Mutating a minibinder against bacterial RaiA

The target was the bacterial ribosome-associated translation inhibitor RaiA.

Target sequence: MEVLIEGKDFIITDDVRNHINEKLSKLSFAEDKVTKIHFFISTTPISTTLCEIDVFVDHTKVFAQHEHNDWKIAITDAINKAHDLIIKERKKKKTSKLREARKKRQ

Starting binder sequence: MDLEKVRGSDPKLVRIMLKFLERKGMLDAIVEKAERFTVTVRAGDKRYRFTFQNGIVFANRLN

In silico complex, binder last:
Amino acid sequence: MEVLIEGKDFIITDDVRNHINEKLSKLSFAEDKVTKIHFFISTTPISTTLCEIDVFVDHTKVFAQHEHNDWKIAITDAINKAHDLIIKERKKKKTSKLREARKKRQ
Amino acid sequence: MDLEKVRGSDPKLVRIMLKFLERKGMLDAIVEKAERFTVTVRAGDKRYRFTFQNGIVFANRLN
């Protein structure tokens, strides 16, 4: 799994790196067959923090974002949204597999 | 980029850094400094520092 974080008009300090490492380690993205995660973290014209996340899982890409005055919240909520989307994609595959098996029995 | 200058850097850091530079059209970037877990490059007037920490690569624009 490859993880890259890029800042635009946002300085990635030790605190930012530690926060991201902590949140990602607890969410176990590798168990959902994630191959690559890209973060794009920026400061907006109104001085909020925007965190955009592209997650590449199997043959699909999911995208999540969150904007907040507090950079910790922007990053945490974007990560949580991305994780929820990965779980949702995983459930879709299981449901499709069951429907195909039922068709073959008919 | 002169890949001999990053010979001592972590292979995963170098690989991800090269993909980043390729996406930005900056594969001709010049290595300013290279350590095992940190590489600083200059691409034209832009300077980036790539840091490898706990399996994650961070790209900081220095200017």

Every structure and binding outcome described here was predicted by computation, and none was measured.

1. F58→W likely disfavored complex formation relative to the starting design, the first baseline. On the binder's fourth strand, F58 had rested against target I5, I12 and R17, whereas the tryptophan variant could not be placed on the target with confidence. The larger ring may have fitted this site poorly, although there were no reliable new contacts to show how. F58 was kept.

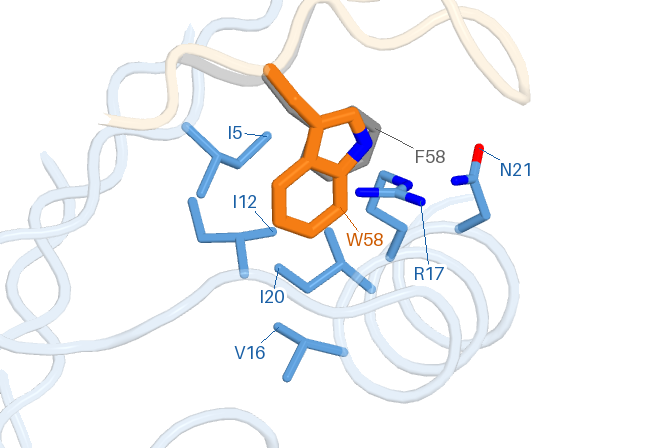
F58→W laid onto the earlier design's pose, with the old side chain in gray, the new one in orange and target residues, including I5, I12 and R17, in blue. Only one of the repeated predictions is pictured each time, with dashes for its possible hydrogen bonds; the text goes by what most predictions agree on, which may be fewer bonds.

2. I16→Y was assessed, and the verdict was a large predicted loss of binding. I16, on the binder's first helix, had lain against target E2 and L4. With tyrosine, no dependable arrangement of the complex emerged. One possible reading was that a long, rigid aromatic side chain needed more room than the helix had against the target. The baseline stood.

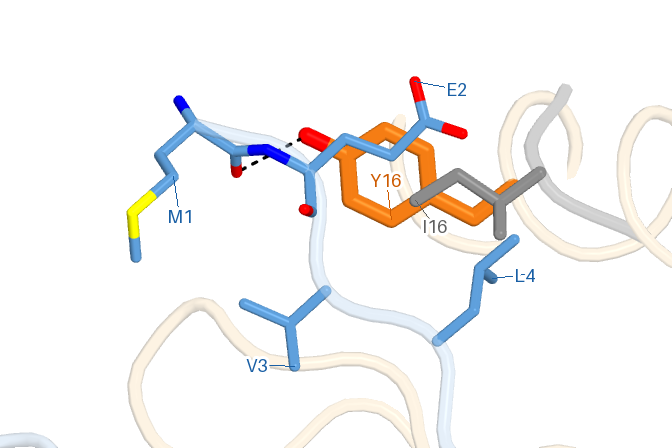
Binder mutation I16→Y beside target M1, E2, V3 and L4.

3. I16→N was flagged for a possible loss of predicted affinity. The binder's placement was again uncertain, so only the old contacts with target E2 and L4 offered a clue. Asparagine is compact but polar, and its amide was probably a poor substitute for isoleucine's hydrocarbon next to a leucine. I16 stayed.

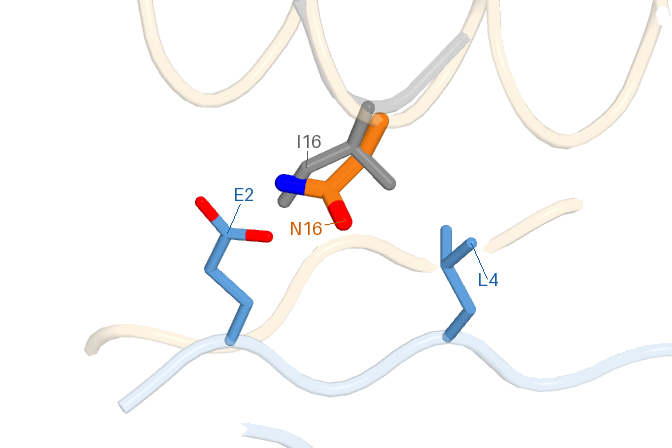
Binder mutation I16→N with target E2 and L4.

4. Carrying R15→N, the modelled complex appeared about as stable as the baseline. R15, on the binder's first helix, had formed a salt bridge with target E2, while the shorter, neutral asparagine made no lasting contact with the target. That bridge seemed dispensable, perhaps because binder K19 also paired with E2. The mutation was not carried forward.

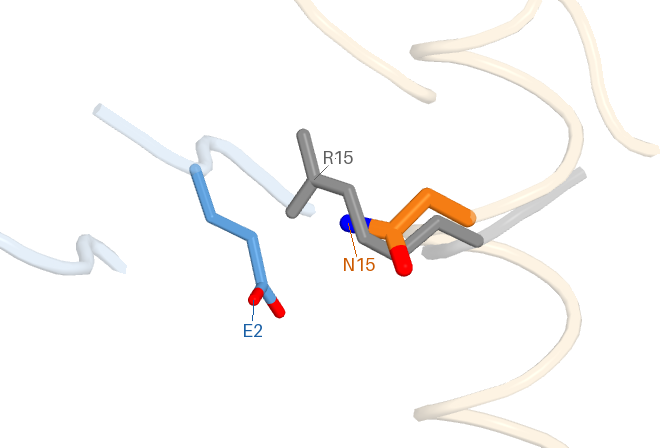
Binder mutation R15→N shown with target E2.

5. When the binder underwent F20→N, the complex was predicted to form more readily. On the first helix, phenylalanine had leaned against target L4 and E6. Asparagine kept the L4 contact and hydrogen-bonded to E6. Elsewhere, binder R23 gained a salt bridge to target E6, and binder I56 gained contact with target I5. A small polar group plausibly suited the charged glutamate better than a greasy ring and left room for the arginine to approach. This variant became the baseline.

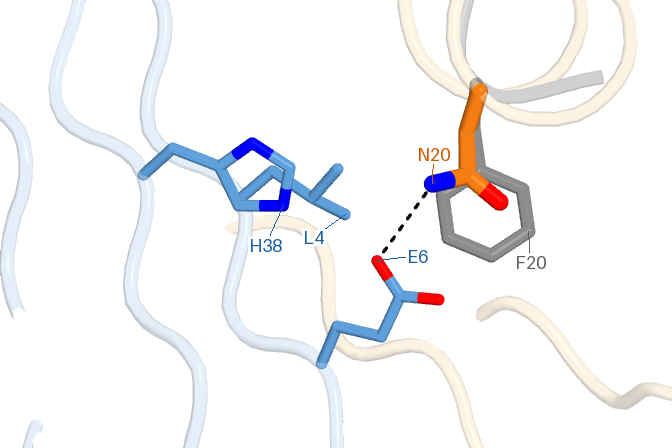
Binder mutation F20→N near target L4, E6 and H38.

6. Our model estimated that N20→W diminished binding. Tryptophan preserved the contact with target L4 and a hydrogen bond to target E6, and it also pressed against that glutamate. However, binder R23 lost its salt bridge to E6, and binder A59 lost its contact with the same residue. As with phenylalanine, a bulky ring here may have kept neighboring side chains from the target, at a cost its own contacts did not repay. N20 was retained.

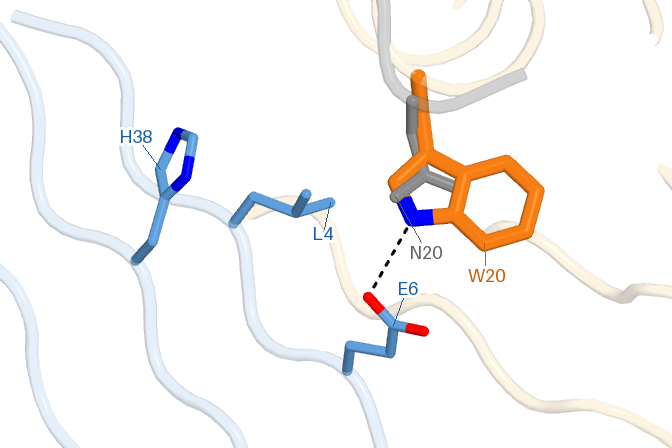
Binder mutation N20→W with target L4, E6 and H38.

7. N60→A likely disfavored complex formation by a wide margin. N60, on the binder's fourth strand, had touched I12 in a target loop and hydrogen-bonded to its backbone. The alanine variant yielded no trustworthy bound structure. A methyl side chain cannot form hydrogen bonds, so the mutation may have released an anchor at this end of the strand. The baseline kept N60.

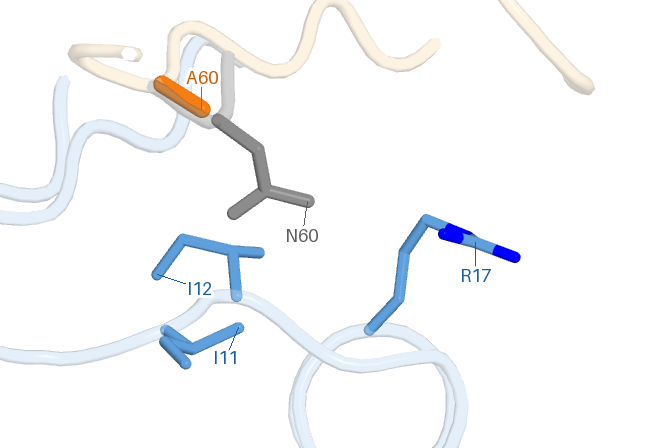
Binder mutation N60→A beside target I11, I12 and R17.

8. For I16→T, the verdict was a predicted loss of binding. Threonine still met target E2 and L4, as isoleucine had, but the salt bridge from binder R23 to target E6 disappeared. Threonine branches like isoleucine, yet it is shorter and carries a hydroxyl. Together with the tyrosine and asparagine results, this suggested a preference for a nonpolar side chain of moderate size. I16 remained.

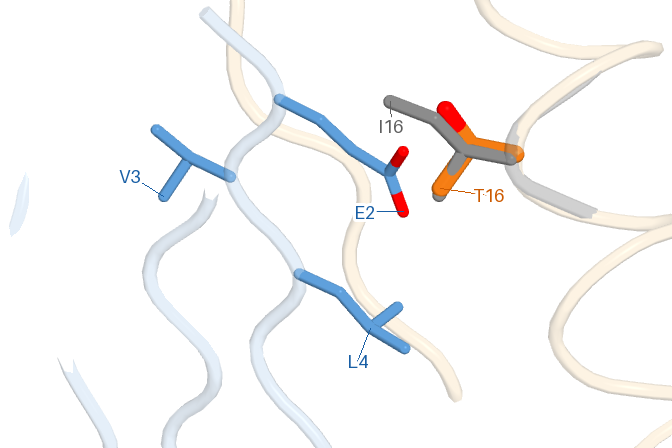
Binder mutation I16→T next to target E2, V3 and L4.

9. I56→T raised a flag for a possible large drop in predicted affinity. From the binder's fourth strand, I56 had contacted V3 and I5 on a target strand and N21 on a target helix. Threonine held on to V3 and I5 but no longer reached N21. It probably left this largely nonpolar space underfilled while introducing a hydroxyl that was costly to bury. The mutation was dropped.

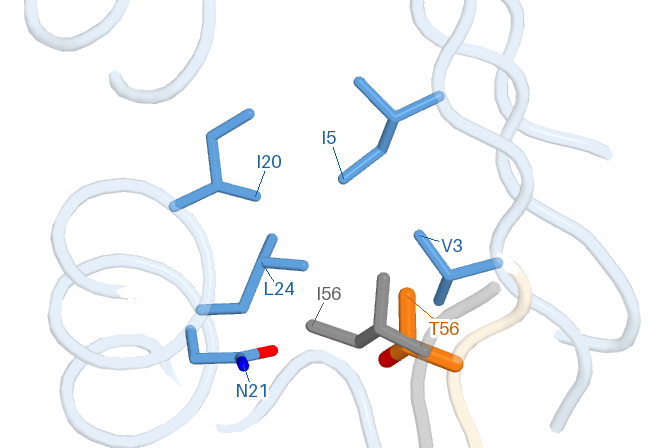
Binder mutation I56→T among target V3, I5, I20, N21 and L24.

10. With I56→L, the modelled complex appeared far more stable than the baseline. Leucine maintained the contacts with target V3, I5 and N21 and also reached L24 on the target helix. Leucine and isoleucine have the same atoms, but leucine branches farther from the backbone. That shape seemed to carry nonpolar surface deeper into the space that threonine had filled poorly. I56→L joined F20→N in the baseline.

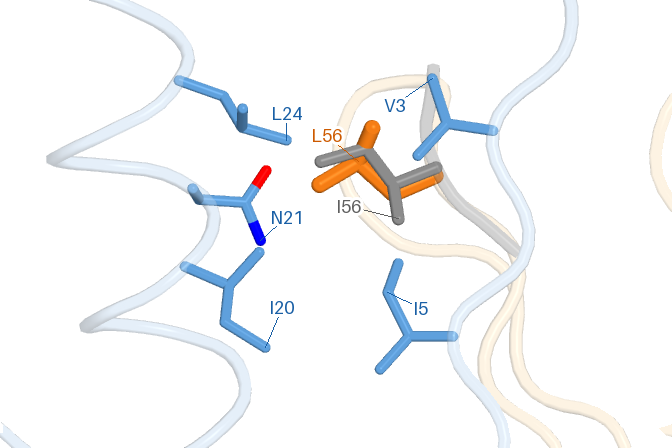
Binder mutation I56→L among target V3, I5, I20, N21 and L24.

11. Once the binder took on A59→G, the complex was expected to form much less readily. On the fourth strand, A59 had made backbone hydrogen bonds with target I5 and G7, as paired strands do in a β-sheet, and had touched target E6. The glycine variant had no convincing docked position. Glycine can make the same backbone bonds, but its flexibility and missing side chain may have loosened the pairing. A59 was left in place.

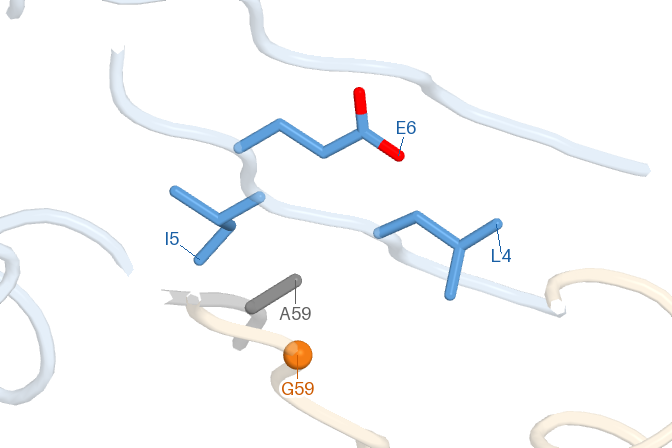
Binder mutation A59→G alongside target L4, I5 and E6.

12. By our model's estimate, R23→K left binding essentially unchanged. In this baseline, R23 on the binder's first helix only grazed target E6 and H38, and lysine merely brushed H38. Exchanging one positive side chain for another at such a marginal contact presumably mattered little. The salt bridge seen in earlier models had evidently not been a fixed feature. R23 was kept.

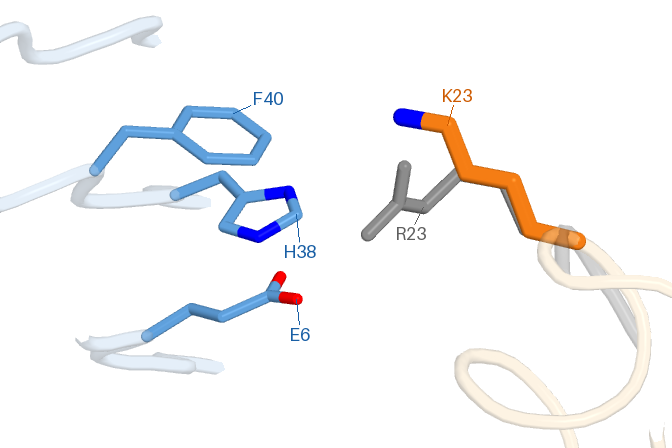
Binder mutation R23→K with target E6, H38 and F40.

13. F58→L likely worked strongly against complex formation. Whereas phenylalanine had nestled against target I5, I12 and R17, the leucine variant gave no reliable binding geometry. Leucine is hydrophobic too, but it is smaller and lacks a flat aromatic face. Since tryptophan had also fared poorly, the site seemed to select for size and shape as well as greasiness. The baseline was unchanged.

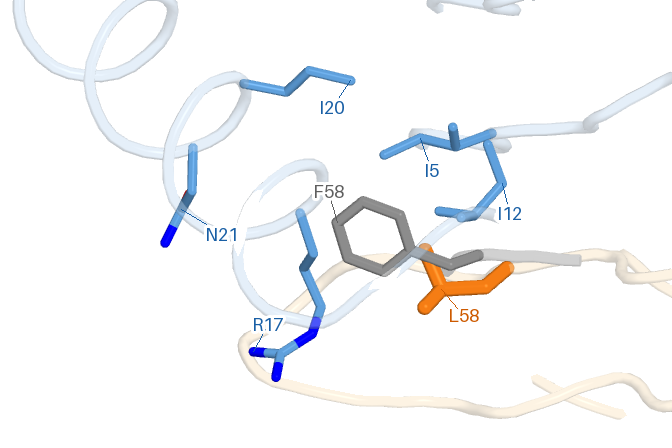
Binder mutation F58→L near target I5, I12, R17, I20 and N21.

14. F58→M was evaluated, with a large predicted loss of binding as the verdict. Methionine reached target I12 and R17 but gave up I5. In addition, binder Q53 lost its hydrogen bond to target N18, and binder L56 parted from target L24. A slender, flexible chain apparently could not replace the phenyl ring, which may have helped to seat the surrounding residues. F58 again stayed.

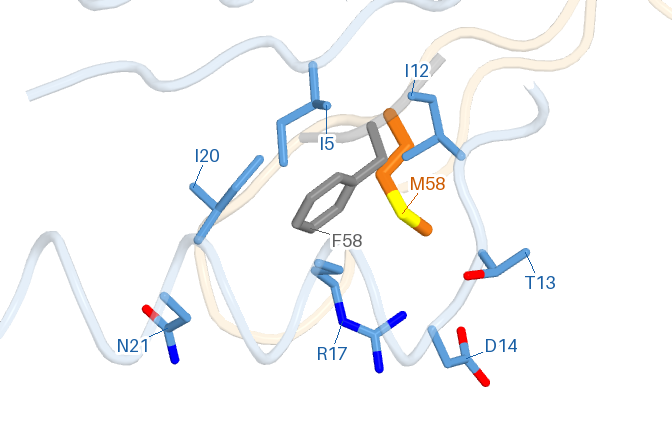
Binder mutation F58→M with target residues including I5, I12, R17 and I20.

15. The flag on N54→T was a possible steep fall in predicted affinity. N54 sat in a binder loop just before the fourth strand and had rested against target N21. With threonine, the bound arrangement was too uncertain to read, and the old contact alone did not explain so large an effect. Asparagine tolerates turn conformations that threonine resists, so the loop's shape may have suffered. N54 was retained.

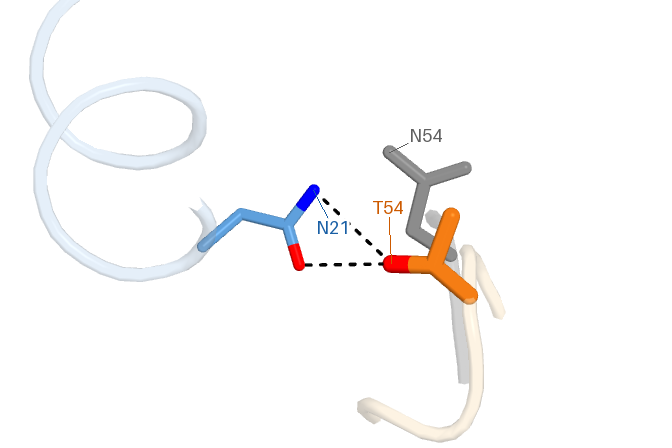
Binder mutation N54→T beside target N21.

16. Bearing A59→L, the predicted complex appeared more stable than the baseline. Leucine preserved the backbone hydrogen bonds to target I5 and G7 and the contact with target E6, although binder N20 lost its hydrogen bond to E6. These contacts did not account for the gain. Leucine might have covered more of the glutamate's hydrocarbon stem, or supported the strand better than alanine or glycine. A59→L was added to the baseline.

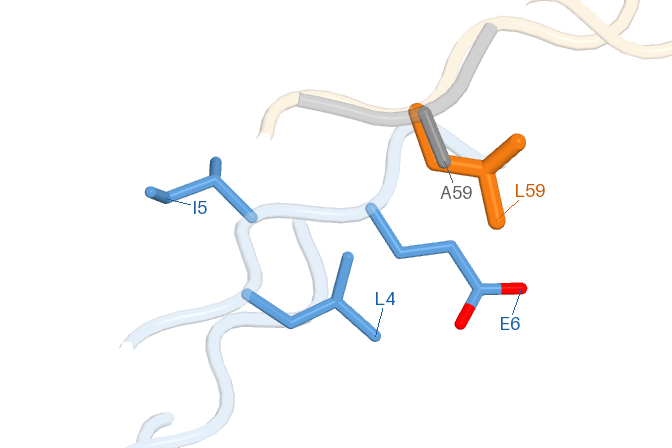
Binder mutation A59→L alongside target L4, I5 and E6.

17. When the binder underwent L59→F, the complex was predicted to form far less readily. Phenylalanine still paired with the backbone of target I5 and G7 and lay against E6, and binder L56 even gained contact with target I20. However, binder K12 and N60 lost their hydrogen bonds to the backbone of target M1 and I12, respectively. The ring may have been too bulky, shifting the binder enough to disturb contacts elsewhere. L59 was kept.

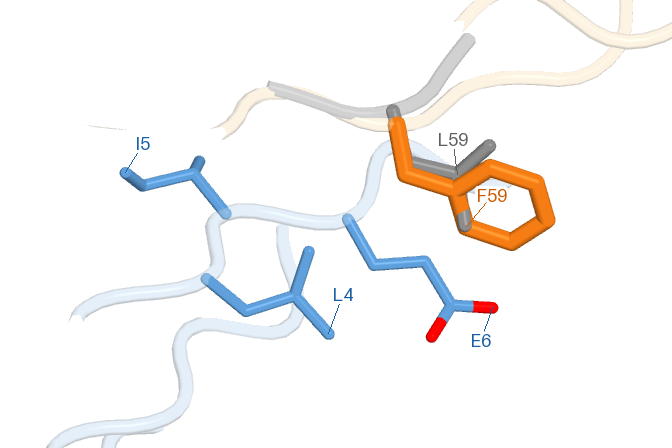
Binder mutation L59→F alongside target L4, I5 and E6.

The best design overall carried F20→N/I56→L/A59→L. It was predicted to bind far better than the starting design, and its interface was modelled with confidence.

Final binder sequence: MDLEKVRGSDPKLVRIMLKNLERKGMLDAIVEKAERFTVTVRAGDKRYRFTFQNGLVFLNRLN

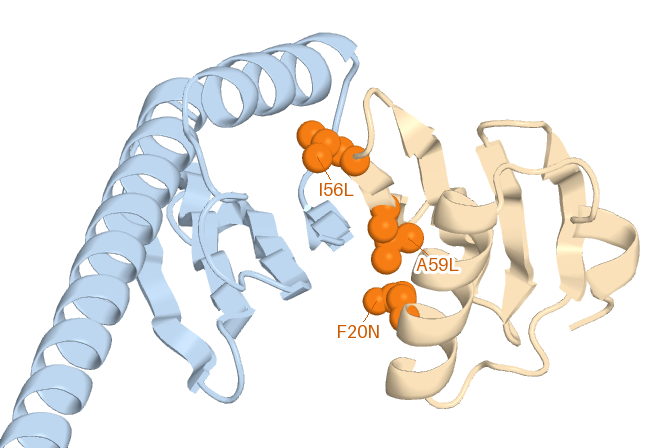
The whole final complex, with the target in pale blue, the binder in pale orange and the side chains that differ from the start as orange spheres.

Against this target, the predictions favored a binder strand paired with the target's N-terminal strand, with binder V57 and L59 bonded to the backbone of target V3, I5 and G7. Along that binder strand, they preferred leucine at 56 to reach target L24, phenylalanine at 58 against target I5, I12, R17 and I20, and leucine at 59 beside target E6. Asparagine was favored at binder position 60, where it bonded to the backbone of target I12, and at 54 in the preceding loop.

On the binder's first helix, the predictions favored a medium nonpolar side chain, isoleucine, at 16 and a small polar one, asparagine, at 20, both against target L4. Binder K19 and K24 formed salt bridges with target E2 and E6, respectively, and binder K12 and Q53 supplied hydrogen bonds, but these positions were never mutated, so their importance remained untested. Binder positions 15 and 23 tolerated the substitutions tried.

The changes to avoid in the binder, according to these predictions, were aromatic rings at 16, 20 and 59, small polar residues at 16 and 56, glycine at 59, threonine at 54, alanine at 60, and tryptophan, leucine or methionine in place of F58.